Cu-Zn superoxide dismutase is an enzyme that converts superoxide into oxygen and hydrogen peroxide. The target here was an example from the opisthokonts, the group that includes animals and fungi.

Target sequence: MQAVVILRGDSSVSGTVTFEQPTSGGRVKVSGKLTGFPPNSLHGFHVHQLGDLTGGCASAGPHFDVYGKTHGAPTAAERHVGDLGNILADASGEVEFVITDKIISLNGLTSIDGRSVVVHAGEDDLGLGGDDESRKTGNAGARAACGVIGKSAPV

Starting sequence of the 84-residue minibinder: QEDERIKRLLRYIYMFLAELRREQEKAEAEGEDDDEDEEDIKEFFRFIKKFLEKILEYYKKNGGDPEIAKQAQELLAMVEEMLQ

Structure prediction before any mutation:
């Protein structure tokens, strides 16, 4: 199964992210190409609960979760379903990345289909910041770009 | 200020690679890894390798803090070990 999101916002950041899940219940491969970042920077990259962008990225709601957990690294047992860590911009302010995640899905209880991706202006501290905001958002800051996740044709 | 951003990137990469290595070793010990998972993980390592090579090329062309360039080289060696 495949899905795609086109990321836009009131910033210079834009791009496309794709999701591939070959086996139901299997890992999801997440890949993307984005531009418009400051050089050599880290940016929080999360699935948010709602595909509601009627108020821009603000209406997307909190990080997507169904287990009542707090914010964490993608490798942590304590994480939201949507907690996909940081993406890395190079010296040209461009991101090209591939990650694999075992918590998100394109189907079932943890399905991200129809929800949103939000790329943040700041770095996600992975829940290690020592404050309440760290456990909610990772202190990733403003929502630089976002988009609704929809099913896509196979490549 | 560019040196500081690159330093943060390298620290993040180091922490993330170290965690992925621990998870990979745990999965192998428990017999839970498969060919698809291993290839997806290696694709990520190849991405990180290319990213680190770009940082090193930047320092080769422009100069900068040699300690940061050394850290990038150490991470590149770590990634290349993980790809074997």
């Amino acid at each position: 199964m495949q899905a795609v999101v086109i990321l836009r916002g009131d910033s210079s950041v834009s791009g496309t992210v794709t999701f591939e899940q070959p086996t139901s219940g299997g890992r999801v491969k997440v890949s993307g190409k984005l531009t418009g970042f400051p050089p050599n920077s880290l940016h929080g990259f999360h699935v948010h609960q709602l595909g509601d962008l009627t108020g821009g990225c603000a209406s997307a709601g909190p990080h997507f979760d169904v287990y009542g957990k707090t914010h964490g690294a993608p490798t942590a047992a304590e994480r939201h379903v949507g907690d996909l860590g940081n993406i890395l911009a190079d010296a040209s302010g461009e991101v090209e990345f591939v990650i694999t995640d075992k918590i998100i899905s394109l189907n079932g209880l943890t399905s991200i289909d129809g929800r949103s991706v939000v790329v943040h202006a700041g770095e996600d501290d992975l829940g290690l910041g020592g404050d309440d905001e760290s456990r909610k958002t990772g202190n990733a800051g403003a929502r630089a770009a976002c988009g609704v996740i929809g099913k896509s044709a196979p490549v | 200020q560019e040196d500081e951003r690159i330093k943060r990137l390298l620290r993040y990469i180091y922490m993330f690679l170290a965690e992925l290595r621990r998870e990979q070793e745990k999965a192998e010990a428990e017999g839970e890894d498969d060919d698809e998972d291993e290839e997806d993980i290696k694709e990520f390592f190849r991405f990180i390798k290319k990213f680190l090579e770009k940082i090193l090329e930047y320092y080769k062309k422009n100069g900068g803090d040699p300690e940061i360039a050394k850290q990038a080289q150490e991470l590149l060696a770590m990634v290349e070990e993980m790809l074997q």

The site spanned several target strands and their neighboring loops. It combined the nonpolar side chains of Leu42, Leu88, Val98 and Ile99 with polar and charged residues such as Arg27, Lys29, Asn40, Asp90 and Glu96. The binder's first helix lay along target Asn40, Leu42 and Leu88, while its second ran from Arg27 past the Glu96 to Thr100 strand and on to Asp90. All structures and effects on binding described here were computed, and none has been tested by experiment.

## Variant 1: Phe44Gln

The mutation Phe44Gln, in the binder's second helix, scored far above the starting design. Phenylalanine had rested against target Ile99, whereas glutamine touched both Ile99 and Val98. Binder Phe16 also shifted from target Pro74 and Thr75 to Ile99, and binder Phe47 gained contact with Val98. A slimmer, flexible side chain may have let the surrounding residues settle more closely against this strand. The variant became the best design so far.

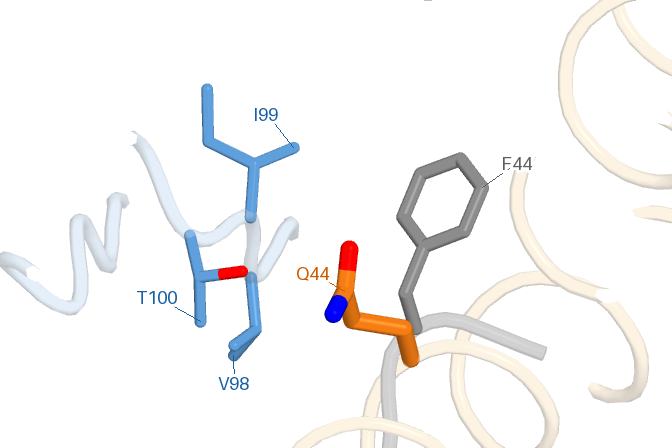
Phe44Gln beside target Val98, Ile99 and Thr100, with the old side chain in gray, the new one in orange and target residues in blue. Only one of the repeated predictions is pictured each time, with dashes for its possible hydrogen bonds; the text follows the consensus of the predictions, so the two can differ.

## Variant 2: Phe47Ile

With Phe47Ile, also in the second helix, the design ranked about level with the best so far. The ring had covered target Glu96, Phe97 and Val98, and isoleucine kept Glu96 and Val98 within reach. A smaller hydrophobic side chain apparently served well enough, but it offered no advantage and Phe47 was retained.

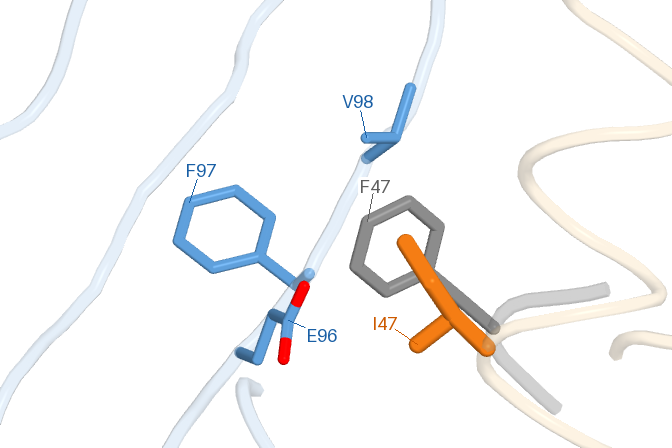
Phe47Ile with target Glu96, Phe97 and Val98.

## Variant 3: Gln44Arg

Gln44Arg made the binder far less likely to bind, by the model. Arginine still touched target Ile99 but no longer Val98, and binder Phe16 lost its contact with Ile99. The long, charged side chain probably fitted poorly beside these nonpolar residues, undoing some of the packing that had come with glutamine. Gln44 stayed.

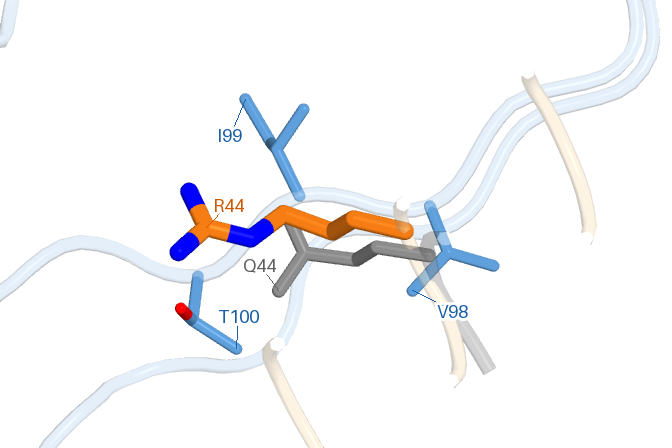
Gln44Arg with target Val98, Ile99 and Thr100.

## Variant 4: Asp3Pro/Phe47Ile/Lys54Glu

The combination Asp3Pro/Phe47Ile/Lys54Glu scored far below the best design so far and was dropped. Position 3, near the start of the first helix, had no steady target contact with either residue, and Ile47 touched the same target residues as Phe47. In the second helix, Lys54 had formed a salt bridge with target Asp90, and glutamate instead put one negative charge close to another. Repulsion was a plausible contributor, although this variant could not separate it from the other changes.

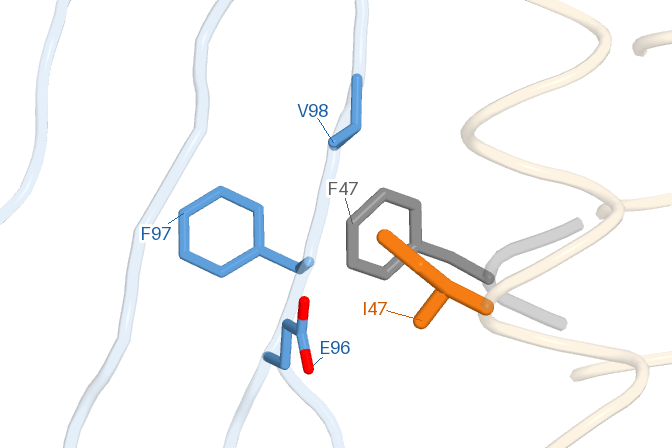
The Phe47Ile mutation of this variant, with target Glu96, Phe97 and Val98.

## Variant 5: Ala18Asp

Ala18Asp left the ranking essentially unchanged. Neither alanine nor aspartate at this first-helix position made steady contact with the target, which may explain why the added charge was tolerated. A hydrogen bond appeared between binder Gln44 and target Thr100 without any evident benefit, and the mutation was not kept.

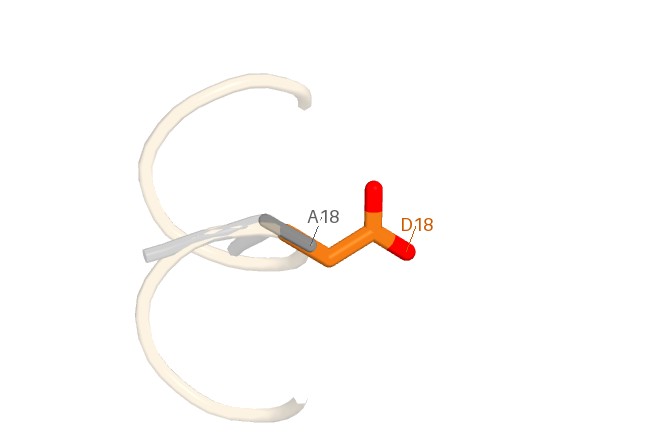
Ala18Asp, with no target residue near enough to be drawn.

## Variant 6: Phe51Ile

The Phe51Ile variant scored about the same as the best design so far. From the second helix, phenylalanine had contacted target Leu88, Ala89 and Asp90, and isoleucine kept all but Ala89. Elsewhere, binder Phe16 lost touch with target Ile99, while binder Asp40 gained a salt bridge to target Lys29 and binder Gln44 a hydrogen bond to the Val98 backbone. Gains and losses may have balanced, and Phe51 remained.

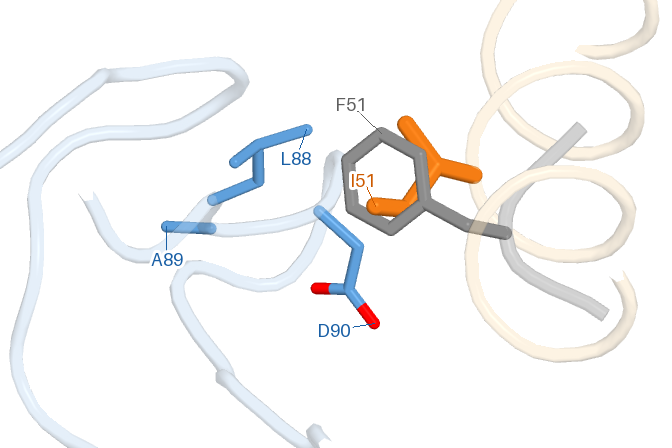
Phe51Ile with target Leu88, Ala89 and Asp90.

## Variant 7: Gln44Trp

Gln44Trp ranked far lower than the best design so far. Where glutamine had touched target Val98 and Ile99, tryptophan lay against Ile99 and Pro74. The first helix was affected too: binder Tyr12 lost its contact with target Leu88 and exchanged its hydrogen bond to the Asn86 backbone for one to the side chain. The bulky ring seemed to be accommodated only by rearranging the interface, and it was not carried forward.

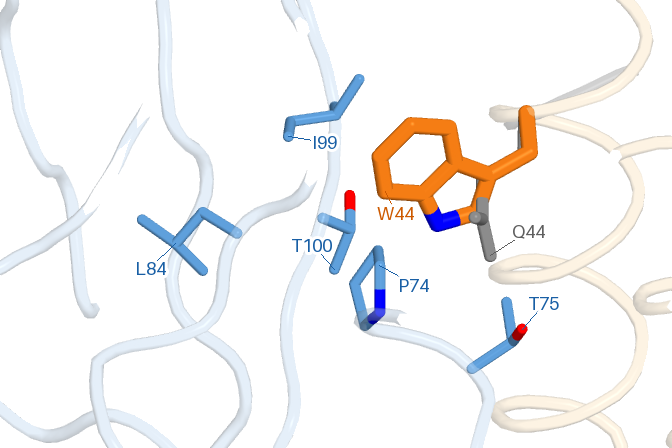
Gln44Trp with target Pro74, Thr75, Leu84, Ile99 and Thr100, the old binder being superimposed on the new pose.

## Variant 8: Asp37Glu/Lys42Arg/Glu57Ala

By the model, Asp37Glu/Lys42Arg/Glu57Ala was more likely to bind, and it became the best design so far. All three mutations lay in the second helix. Asp37 had only grazed target Arg27, whereas the longer glutamate rested against it, and neighboring binder Glu36 gained a backbone hydrogen bond to the same arginine. Positions 42 and 57 had no steady target contact before or after. Better contact with Arg27 could explain the gain, but so could effects within the binder, since alanine favors a helix. No single mutation could be credited.

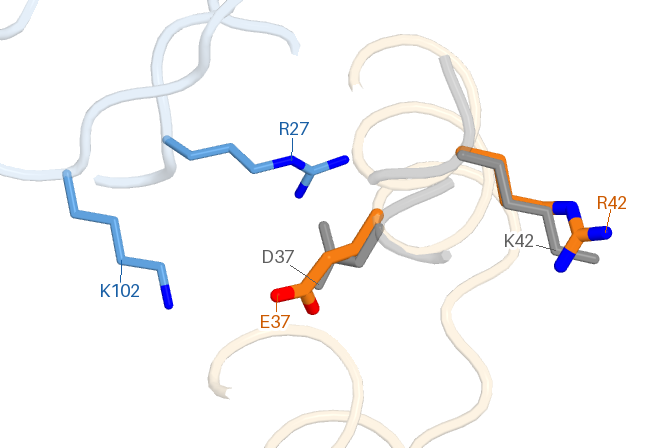
Asp37Glu and Lys42Arg, shown with target Arg27 and Lys102.

## Variant 9: Lys54Glu

On its own, Lys54Glu scored below the new best design. Lysine had both lain against target Asp90 and formed a salt bridge with it, while glutamate brought a like charge close by. A new salt bridge between binder Glu37 and target Lys102 did not make up the difference. The result suggested that charge complementarity at Asp90 mattered, and Lys54 was kept.

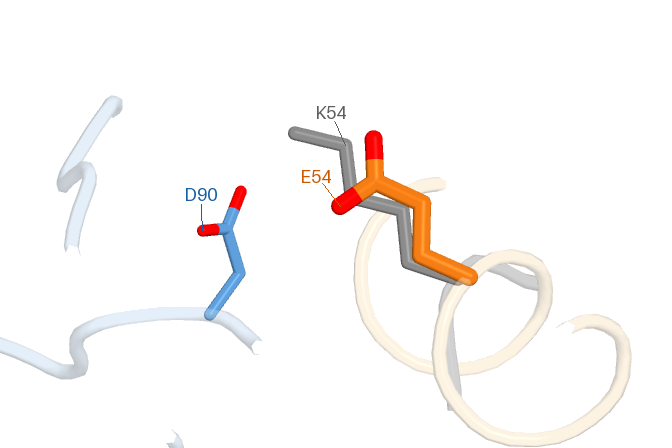
Lys54Glu beside target Asp90.

## Variant 10: Phe47Ile/Lys50Arg/Lys54Glu

Phe47Ile/Lys50Arg/Lys54Glu ranked far lower and was set aside. Ile47 preserved the contacts with target Glu96, Phe97 and Val98, and Arg50, in the same helix, preserved the salt bridge that lysine had made to Glu96. Glu54 again faced target Asp90, and binder Arg5 no longer lay against target Asn40. The charge reversal probably accounted for part of the loss, but the contacts did not clearly explain why this variant fell further than Lys54Glu alone.

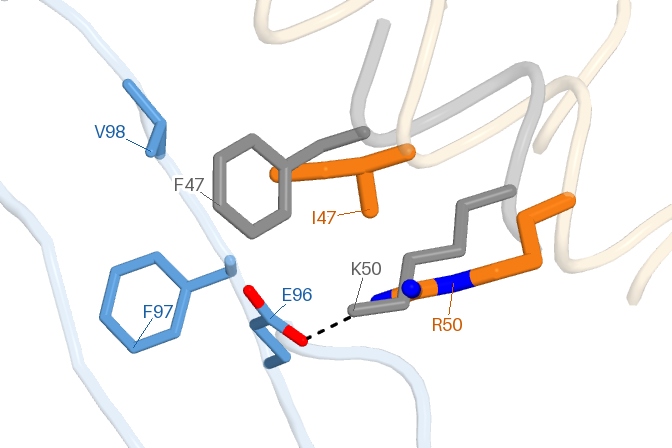
Phe47Ile and Lys50Arg with target Glu96, Phe97 and Val98.

## Variant 11: Phe47Ile

Made alone in the updated design, Phe47Ile scored on a par with it. This time isoleucine kept target Phe97 and Val98 and gave up Glu96, while binder Asp40 gained a salt bridge to target Lys29. Contact with Val98 was common to both single-mutation tests, suggesting that covering it mattered more than having a ring. Phe47 again stayed.

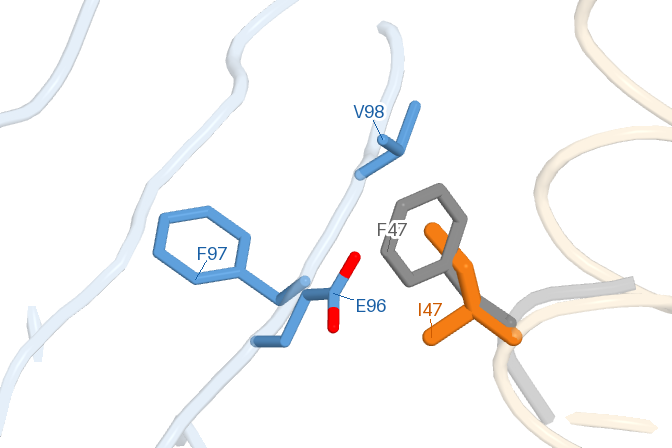
Phe47Ile in the updated design, beside target Glu96, Phe97 and Val98.

## Variant 12: Gln44Asn

The Gln44Asn variant was far less likely to bind, according to the model, and was discarded. Asparagine carries the same amide as glutamine on a chain one methylene shorter. Instead of resting against target Val98 and Ile99, it only brushed them and Thr100, and the salt bridge from binder Lys50 to target Glu96 was lost. An amide alone was evidently insufficient, and the position seemed to need glutamine's reach.

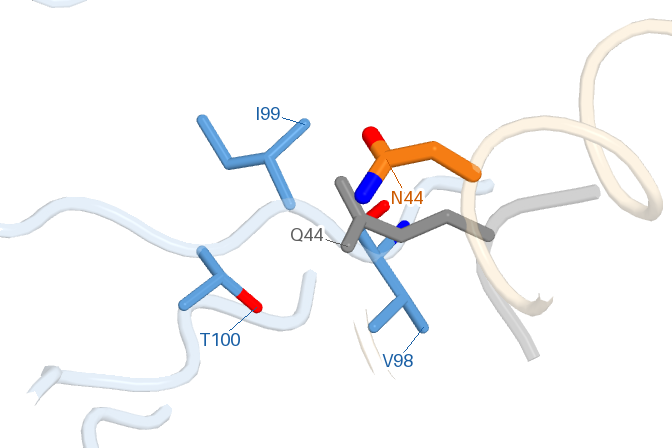
Gln44Asn with target Val98, Ile99 and Thr100.

## Variant 13: Glu2Leu

Glu2Leu ranked neither higher nor lower to any meaningful degree. Glutamate, at the start of the first helix, had hydrogen-bonded to target Asn40, which leucine scarcely reached. That bond probably contributed little, as is common at an exposed helix end where water competes for polar groups. Glu2 was left in place.

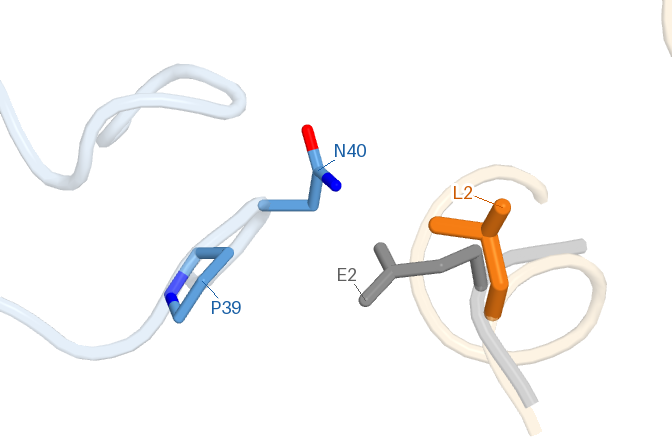
Glu2Leu near target Pro39 and Asn40.

## Variant 14: Glu19Arg/Glu23Pro/Glu36Arg

Together, Glu19Arg/Glu23Pro/Glu36Arg scored below the best design so far. Arg19 touched target Thr75 as glutamate had. Arg36 kept the backbone hydrogen bond to target Arg27, and added contact with Pro22 and a hydrogen bond to Thr23. Position 23 of the binder had no steady target contact in either form, so lost contacts did not explain the decline. Proline may have disturbed the first helix, or the large shift toward positive charge may have been unfavorable. None of these mutations was kept.

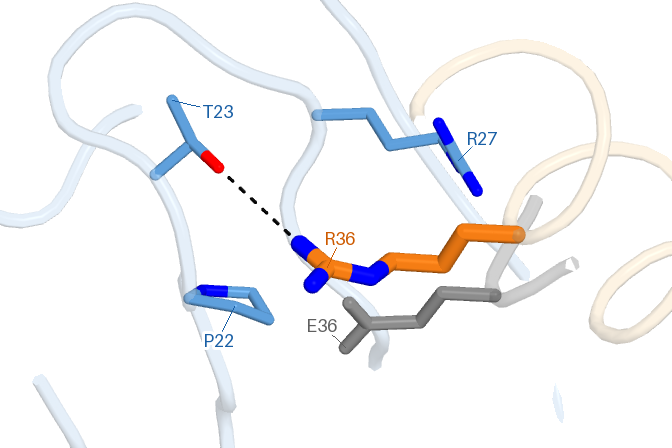
The Glu36Arg mutation of this variant, with target Pro22, Thr23 and Arg27.

## Variant 15: Met15Ser/Glu36Tyr/Phe47Tyr

Met15Ser/Glu36Tyr/Phe47Tyr ranked about equal to the best design so far, which it did not replace. Serine in the first helix lost methionine's contact with target Leu126. Tyr36 kept the hydrogen bond to target Arg27, as a bond made through the backbone can survive a change of side chain. Tyr47 covered target Glu96, Phe97 and Val98 just as phenylalanine had. All three changes appeared tolerable, although opposing effects could have canceled.

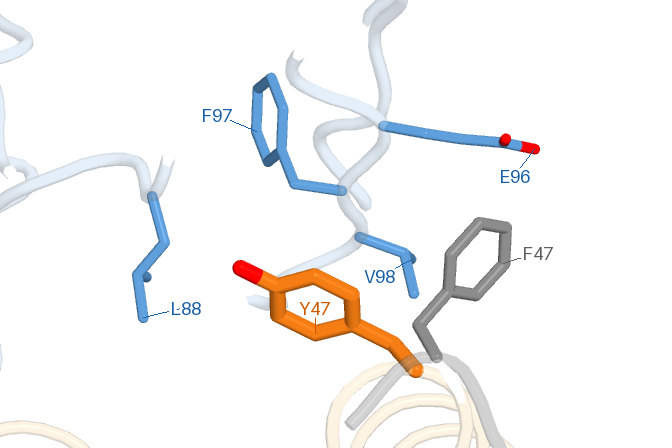
The Phe47Tyr mutation of this variant, with target Leu88, Glu96, Phe97 and Val98.

## Variant 16: Tyr58Phe

For Tyr58Phe, the score hardly moved. Both rings reached from the second helix to target Ala91, so the hydroxyl group seemed unimportant to this nonpolar contact. Tyr58 was retained.

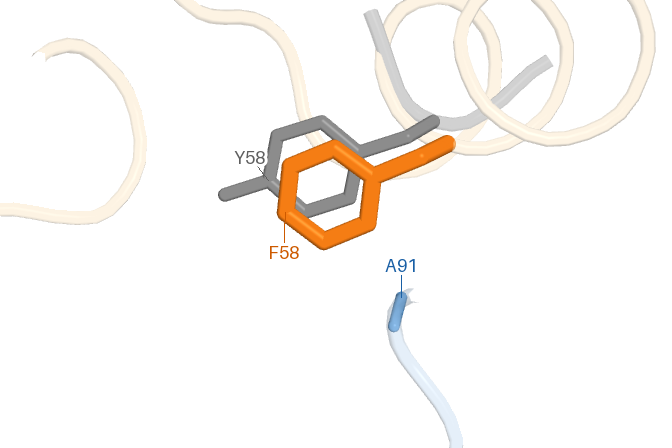
Tyr58Phe beside target Ala91.

## Variant 17: Leu9Pro

Leu9Pro scored far below the best design so far. Leucine had nestled among target Asn40, Ser41, Leu42 and Leu88, whereas proline made only glancing contact with this patch. Other contacts also disappeared, including those of binder Phe16 with target Ile99 and binder Phe51 with target Ala89. Proline both removes leucine's hydrophobic reach and lacks the backbone NH that a helix needs, so it probably harmed packing and the first helix together. Leu9 stayed.

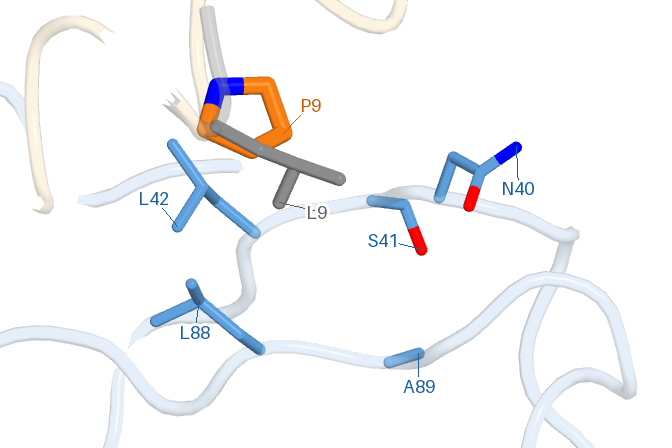
Leu9Pro with target Asn40, Ser41, Leu42, Leu88 and Ala89.

## Variant 18: Leu9Val/Glu19Asp/Gln44His

The model judged Leu9Val/Glu19Asp/Gln44His far less likely to bind, and it was not adopted. Of leucine's target partners, the shorter valine kept only Leu42. Asp19 stayed against target Thr75 and added a hydrogen bond to it, while His44 still touched target Val98 and Ile99 and hydrogen-bonded to the Val98 backbone. Elsewhere, binder Glu36 lost its bond to target Arg27, and binder Lys50 its salt bridge to Glu96. Reduced packing at position 9 was a plausible cause, but histidine could also have contributed, given how poorly other replacements for Gln44 had fared.

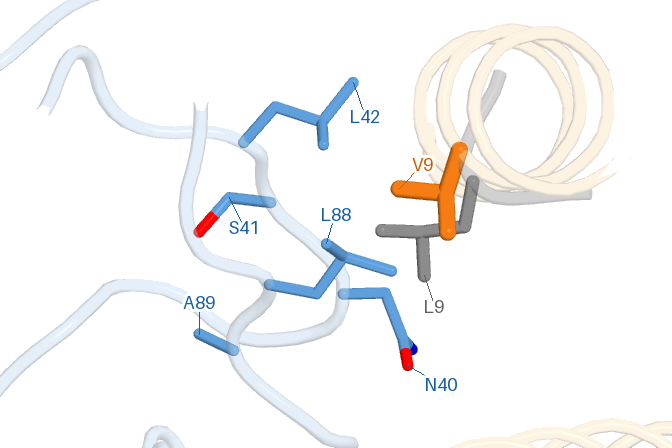
The Leu9Val mutation of this variant, with target Asn40, Ser41, Leu42, Leu88 and Ala89.

## The final design

The best design overall was variant 8, which carried Asp37Glu/Lys42Arg/Phe44Gln/Glu57Ala relative to the start. It ranked far higher than the starting design, and its interface was predicted with confidence.

Final sequence: QEDERIKRLLRYIYMFLAELRREQEKAEAEGEDDDEEEEDIREQFRFIKKFLEKILAYYKKNGGDPEIAKQAQELLAMVEEMLQ

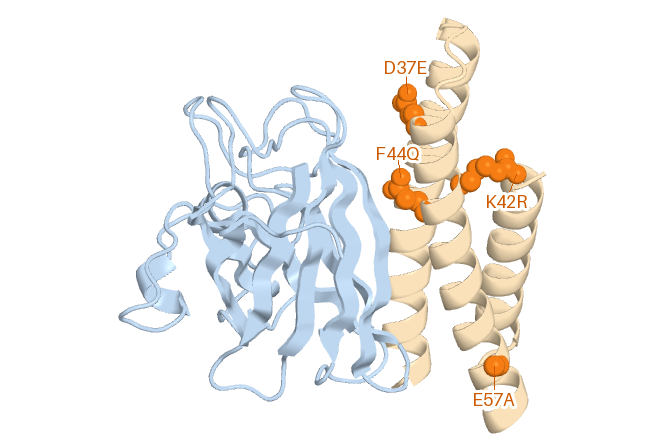
The final complex, with the target in pale blue, the binder in pale orange and the side chains that differ from the start as orange spheres.

Against this target, the predictions favored close packing at two patches. Beside target Val98 and Ile99, binder position 44 did best with glutamine, while the bulkier phenylalanine and tryptophan, the charged arginine and the shorter asparagine all ranked far lower. At target Leu42 and Leu88, the predictions favored leucine at binder position 9, flanked by Tyr12 and Ile13, which were never varied. Positions 47, 51 and 58 extended the hydrophobic surface and were more forgiving, accepting isoleucine at 47 or 51 and phenylalanine at 58.

Around this core, the predictions favored a positive side chain at binder position 54, opposite target Asp90. Binder Lys50 paired with target Glu96, and acidic residues at binder positions 37, 40 and 43 faced target Arg27 and Lys29, although their separate contributions were not established. Positions 2 and 18 tolerated the changes tried. The features to avoid, by the model, were a negative charge beside Asp90, proline or probably any shortened side chain at position 9, and a side chain at position 44 too large or too short to sit snugly against Val98 and Ile99.